User: The target is tropomodulin from Strongyloidea, possibly just one domain of it: MNENRIISWEEAERILMDTSSAPVKSSLPEQVRPTEPDNDTDVDQCIQKLLDNDPHLKEINLNNMKRTPIPQIRRLLEAMAYNEHCERLSLANMGLYDNDIAVLLTVIEMNTALRKLNLETNYLSGDFFAKLFRAALV
The starting nanobody, numbered sequentially along its chain, is: QVQLVESGGGLVQPGRSLRLSCAASGYTFSGSITAWYRQAPGKQRELVASIFFSGLTNYADSVKGRFTISRDNGKNTVYLQMNSLKPEDTAVYYCNVNRKGYWGQGTQVTVSS

Computed backbone of the complex, before any changes:
Amino acid sequence: MNENRIISWEEAERILMDTSSAPVKSSLPEQVRPTEPDNDTDVDQCIQKLLDNDPHLKEINLNNMKRTPIPQIRRLLEAMAYNEHCERLSLANMGLYDNDIAVLLTVIEMNTALRKLNLETNYLSGDFFAKLFRAALV
Amino acid sequence: QVQLVESGGGLVQPGRSLRLSCAASGYTFSGSITAWYRQAPGKQRELVASIFFSGLTNYADSVKGRFTISRDNGKNTVYLQMNSLKPEDTAVYYCNVNRKGYWGQGTQVTVSS
Repeated sequence: MNENRIISWEEAERILMDTSSAPVKSSLPEQVRPTEPDNDTDVDQCIQKLLDNDPHLKEINLNNMKRTPIPQIRRLLEAMAYNEHCERLSLANMGLYDNDIAVLLTVIEMNTALRKLNLETNYLSGDFFAKLFRAALV
Repeated sequence: QVQLVESGGGLVQPGRSLRLSCAASGYTFSGSITAWYRQAPGKQRELVASIFFSGLTNYADSVKGRFTISRDNGKNTVYLQMNSLKPEDTAVYYCNVNRKGYWGQGTQVTVSS
């Protein structure tokens, strides 16, 4: 058993998407989070492309977009449910609590394309991650 | 224990309408993502319409403007209103919950002169 919890956000993301490992707690990366450049991803465009099953949309990055309305984030997550192409979704540092993205638990159970999910630096509980990991194993 | 029962299929002339229903027992639609699929003989099953938690809906291009999916949480039932039916809409229609979850047995829709 490791005595230290030194885990990078990339490592947590990989572990979360790997169905063979134990649950990962929400308090992962406690160190200074890297500051990314301005992120102005067009969320509505992403939603439409996901619904249209656009084979070219492989990655969606919403990191640091704290002003994104929660209902819009939920719609993006719902749009992932039947999508067959998007492999990476990043939602780091968006000020998210468990209830804000509870729909993700059902979506992860349904989605067959997503391989990497970054939820670093949010306010998600260990209980949420345990539920999410169980949903990914279905 | 969970059962989905489709109904409302039949034989109709081109241009007519049908309304399919999917009733659930042992399961509640209000907390799920529900879809209608169809499968014509010799073809792969295809997604026709979906309705999400928020009430957001999506449709296959071939049915946009003609079909409407809806949910009545009070009756625990999901509907597919199919207007302006065409011979190419002939298929077995299936109700599905959460994609990998539960499926109904299907209801036949035949559109023919």

Model: All structures and binding outcomes here come from computation rather than measurement.

User: What does A35G+L56Y do to the nanobody?

Model: A35 in CDR1 grazes target Y82, and L56 in CDR2 rests against target L51. The candidate is predicted to bind worse, so the starting design remains the reference. G35 makes a backbone hydrogen bond to Y82, and Y56 keeps L51 while hydrogen-bonding to target R75. However, binder N58 loses its bond to the L51 backbone and binder R99 leaves Y82, which may outweigh the gains.

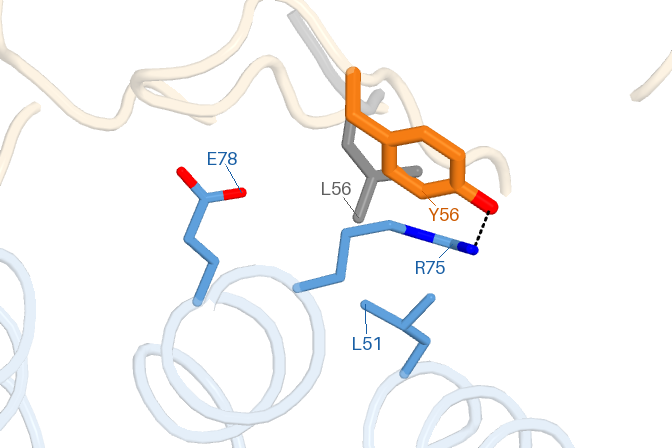
L56Y near target L51, R75 and E78, with the old side chain gray, the new one orange and the target blue. In every panel, a dashed line is a polar contact in that particular model; the text counts only contacts that most of the models share.

User: What about S50D?

Model: S50 in CDR2 lies against target Y82. Predicted binding is far weaker, and no reliable complex emerges. Burying a charge beside the aromatic ring is probably costly.

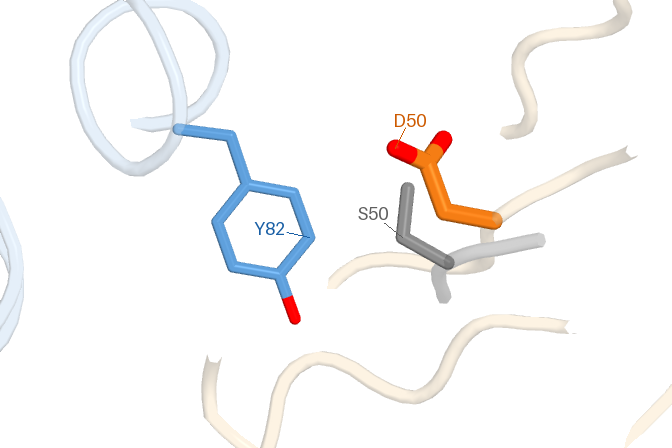
S50D beside target Y82.

User: And F52Y+N96W?

Model: F52 in CDR2 nestles among target L51, E78 and Y82, while N96 in CDR3 only brushes Y82. The pair is predicted to be severely damaging, leaving the binder's placement uncertain. Either the added hydroxyl or the bulky tryptophan could crowd the site.

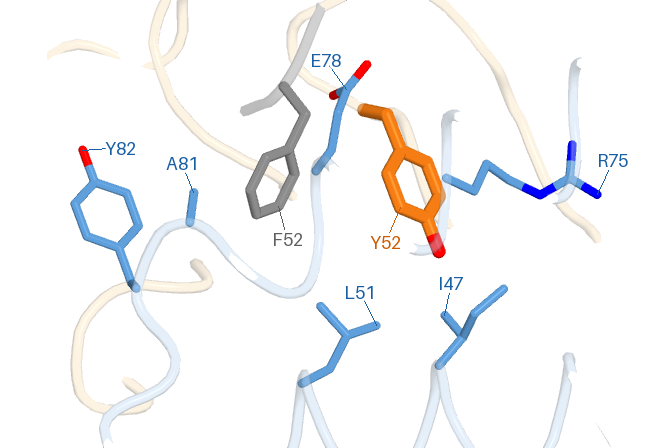
F52Y among target L51, E78, A81 and Y82.

User: How does F52Q+N98I fare?

Model: This replaces the same ring, along with N98, a CDR3 residue touching target M110. It underperforms badly in silico, without a dependable binding arrangement. Polar glutamine may be a poor substitute for the ring, though N98I could also be responsible.

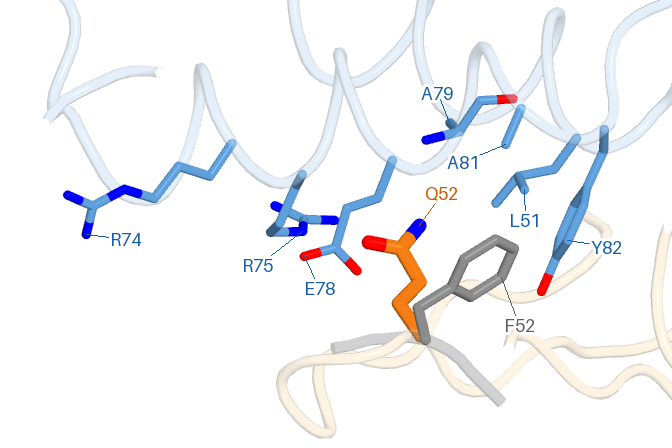
F52Q near target L51, E78 and Y82.

User: What if the only change is F52L?

Model: Leucine takes over from the ring between target L51, E78 and Y82, and the modelled interaction gets weaker. L52 keeps L51 and E78 but no longer reaches Y82. New Y82 contacts from binder A35 and N96 do not compensate, suggesting that phenylalanine's size and flat shape matter.

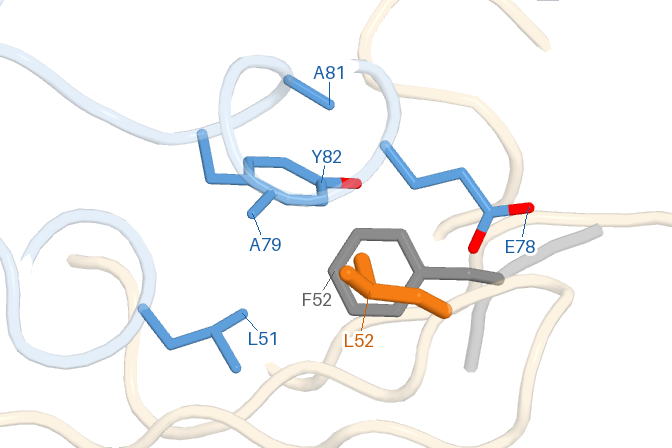
F52L with target L51, E78 and Y82.

User: What happens with L56H+R99Y?

Model: L56 touches target L51, while R99 in CDR3 lies along target Y82 and M110 and forms a salt bridge with target E84. The candidate is predicted to bind much worse, with no trustworthy placement. Losing either leucine's hydrophobic surface or arginine's flexible, charged side chain could explain it.

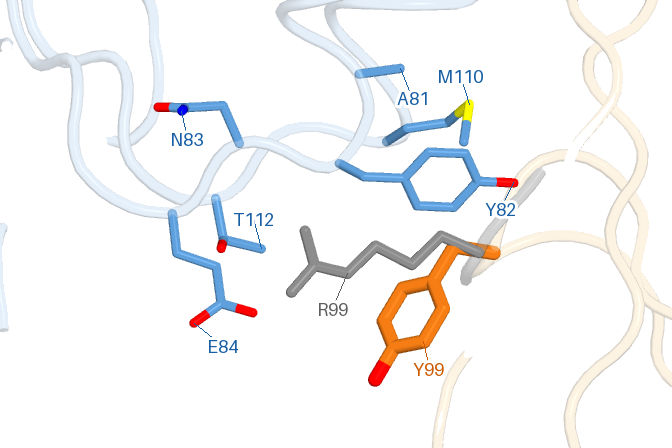
R99Y near target Y82, E84 and M110.

User: And A35D?

Model: A35 has only marginal contact with target Y82. Aspartate is predicted to be tolerated, with about the same binding, and is not kept. It touches and hydrogen-bonds to Y82, but the binder shifts: its L47 and S50 leave Y82, and its R99 leaves target M110. The gains and losses seem to cancel.

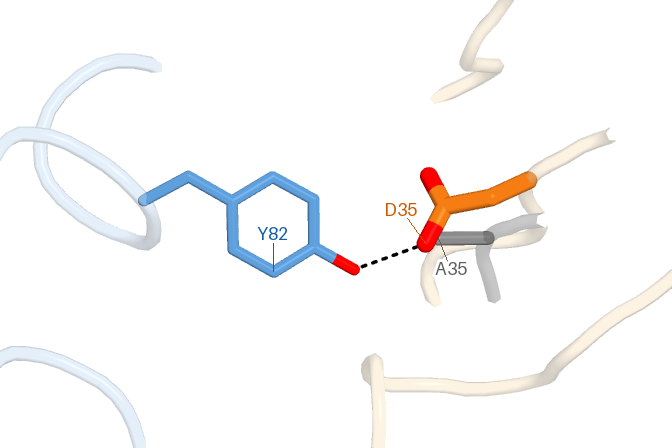
A35D beside target Y82.

User: What does R99V do?

Model: It replaces the arginine spanning target Y82, E84 and M110. Predicted binding is much weaker, and the complex cannot be modelled reliably. Valine probably lacks the reach and polar groups needed here.

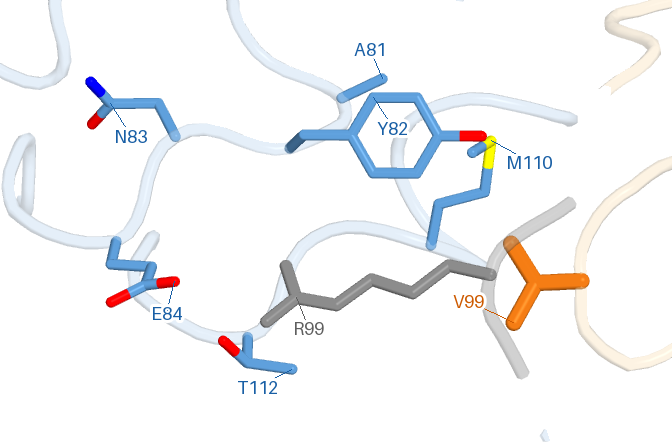
R99V near target Y82, E84 and M110.

User: How about F29L+S32A?

Model: Neither CDR1 residue touches the target consistently. The candidate outperforms the starting design in silico and becomes the reference. The new residues make no stable contacts either, so the gain may be indirect, perhaps through loop shape, and cannot be assigned to one change.

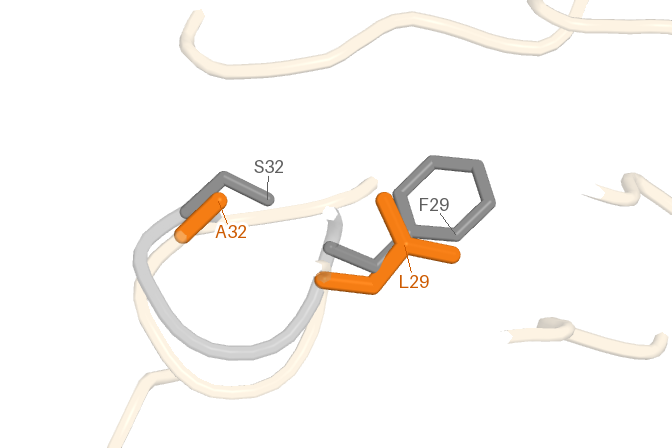
F29L+S32A, with no target residue close enough to show.

User: What comes of N58F+R99N?

Model: N58 in CDR2 touches target L51 and hydrogen-bonds to its backbone. R99 lies against target Y82 and M110, and now bonds to the M110 backbone. The modelled interaction gets weaker. F58 contacts Y82 instead of L51, N99 merely touches M110, and binder F52 also loses L51. New contacts elsewhere in CDR2 apparently cannot make up for these losses, which include both backbone bonds.

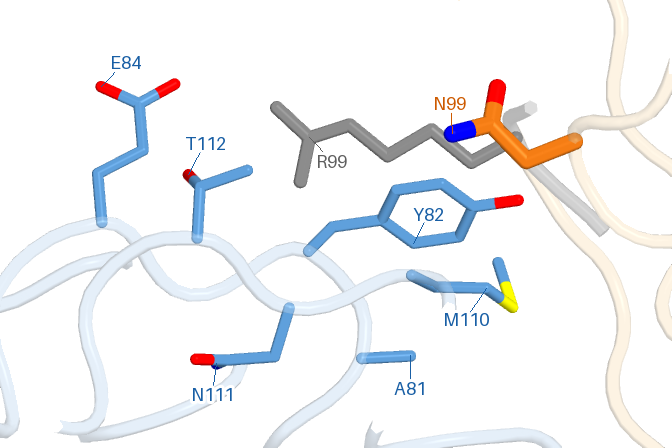
R99N near target Y82, E84 and M110.

User: And A32S+I33L?

Model: A32 has no lasting target contact, but its neighbour I33 bridges target Y82 and M110. Predicted binding is far weaker, with no convincing complex. Since the starting design accommodates S32, leucine's different branching is the likelier cause, though it is not tested alone.

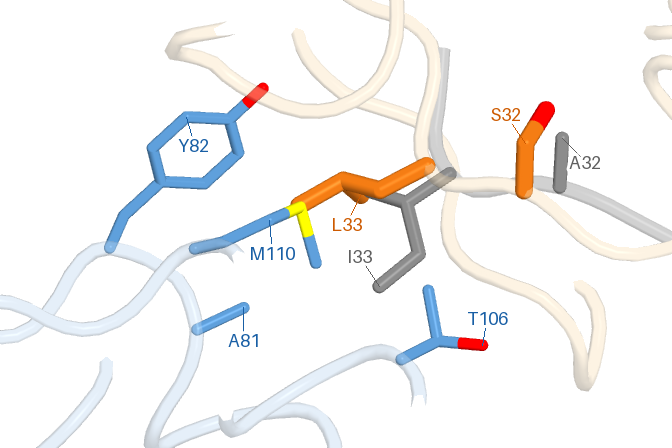
A32S+I33L near target Y82, T106 and M110.

User: What about G31D?

Model: G31 in CDR1 makes no regular contact with the target. The change is predicted to be advantageous and joins the reference. D31 has no persistent contact either, so the contacts do not explain the gain, although replacing glycine might restrain the loop.

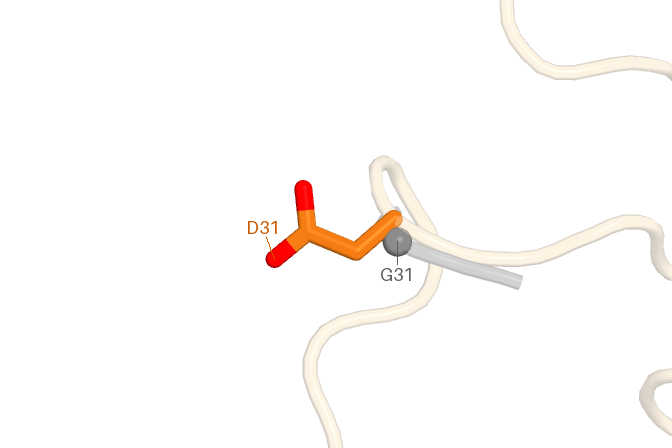
G31D, with no target residue near enough to draw.

User: How does S50T+F53L compare?

Model: S50 touches target Y82, and F53 in CDR2 covers target E78, V103 and T106. The candidate is predicted to bind better, and both changes carry forward. T50 stays against Y82, L53 trades the ring's contacts for a backbone hydrogen bond to E78, and binder K100 gains a bond to the backbone of target E109. The smaller residue at 53 may let the loop settle, but this pair cannot apportion the credit.

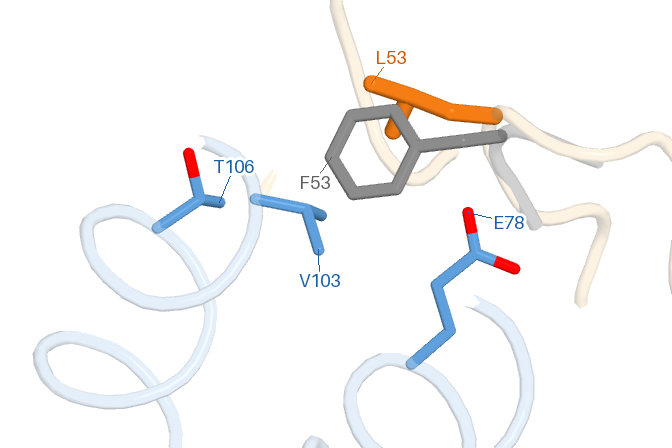
F53L near target E78, V103 and T106.

User: What does I33S+N98A do?

Model: I33 spans target Y82 and M110, while N98 now touches target T106. The candidate underperforms heavily in silico and has no reliable placement. Both side chains shrink, plausibly leaving gaps against the target.

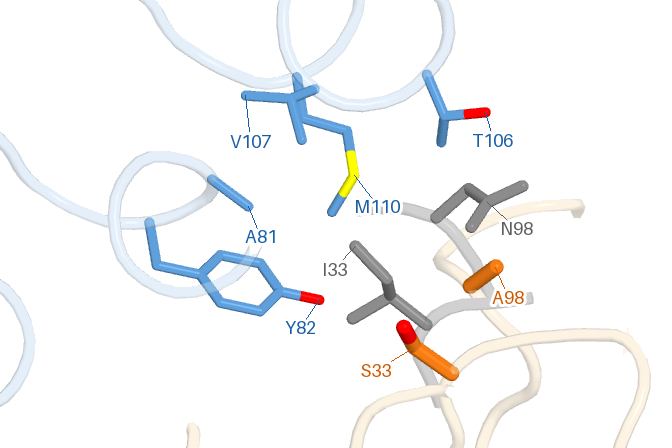
I33S+N98A near target Y82, T106 and M110.

User: And S54H+N98S?

Model: S54 in CDR2 hydrogen-bonds to target E78 through both side chain and backbone, and N98 touches target T106. The candidate is predicted to bind far worse. H54 contacts target R74 and still bonds to E78, but the backbone bond disappears. S98 touches target M110 instead of T106, and binder R99 loses its bond to the M110 backbone. Those two lost bonds may explain the drop, with either change possibly at fault.

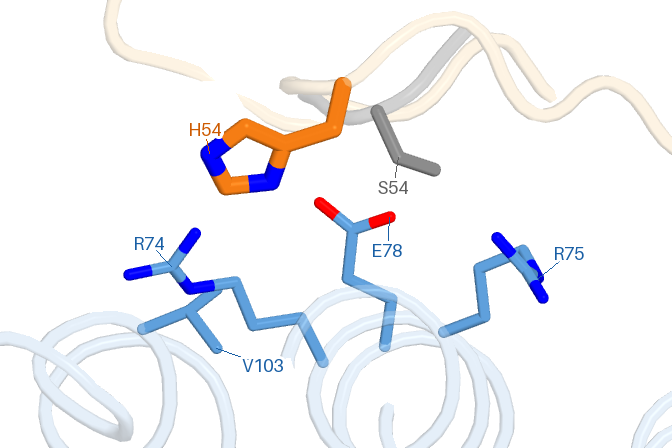
S54H near target R74, R75 and E78.

User: What happens with L56M?

Model: L56 rests only against target L51. With methionine, the modelled interaction gets stronger, and this becomes the reference. M56 keeps L51 and reaches target R75 and A79, while binder R99 gains a hydrogen bond to the backbone of target A81. A flexible, unbranched chain probably follows this helical surface more closely.

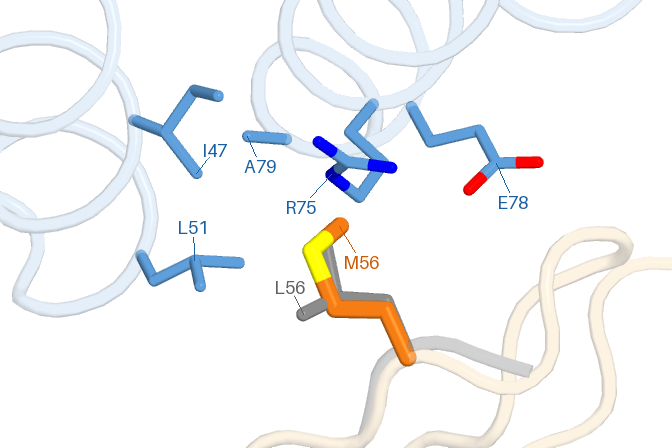
L56M among target L51, R75 and A79.

User: And L53F?

Model: This restores the original ring where L53 makes a backbone hydrogen bond to target E78. Predicted binding is weaker, so leucine stays. F53 regains contact with target E78, V103 and T106 but lacks that bond. Leucine itself therefore appears to help in this background, despite covering less surface.

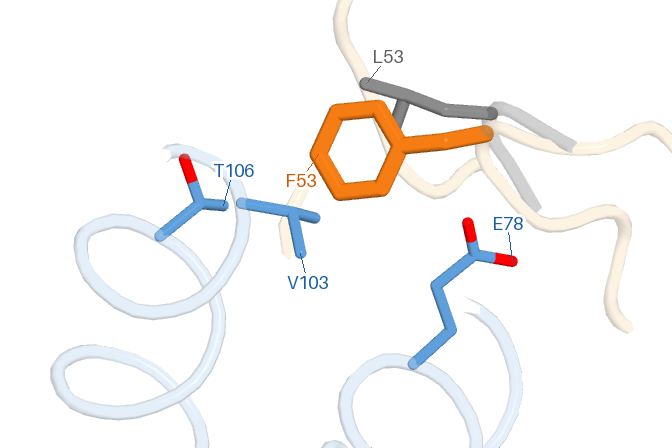
L53F near target E78, V103 and T106.

User: Which design is best overall, and what does this target want?

Model: The best carries F29L+G31D+S32A+S50T+F53L+L56M and is predicted to bind far better than the start, with a confidently modelled interface.
Its sequence is: QVQLVESGGGLVQPGRSLRLSCAASGYTLSDAITAWYRQAPGKQRELVATIFLSGMTNYADSVKGRFTISRDNGKNTVYLQMNSLKPEDTAVYYCNVNRKGYWGQGTQVTVSS

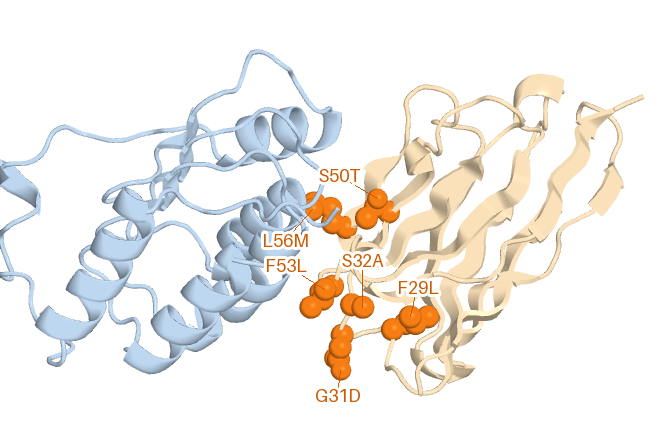
The final complex, with the target pale blue, the binder pale orange and the changed side chains as orange spheres.

The predictions favor a snug, largely hydrophobic cradle for target Y82, built from binder I33, framework L47, T50, F52 and the stem of R99. Position 52 does best with phenylalanine, and 50 with a small, uncharged residue. Isoleucine at 33 also covers target M110 and seems worth keeping, although its replacements come only in pairs.

Nearby, the predictions favor flexible methionine at 56 against target L51, R75 and A79, and leucine over phenylalanine at 53. Hydrogen bonds surround this core: binder L53 and S54 hold target E78, N58 meets the backbone of target L51, and the long R99 reaches the backbones of target A81 and M110. Binder K100 bonds to the backbones of target E109 and V138, and binder K64 forms a salt bridge with target D52, though neither lysine is varied. CDR1 changes without direct contacts can also help.

The predictions argue against aspartate at 50, a shorter side chain at 99, and trading established backbone hydrogen bonds for extra bulk.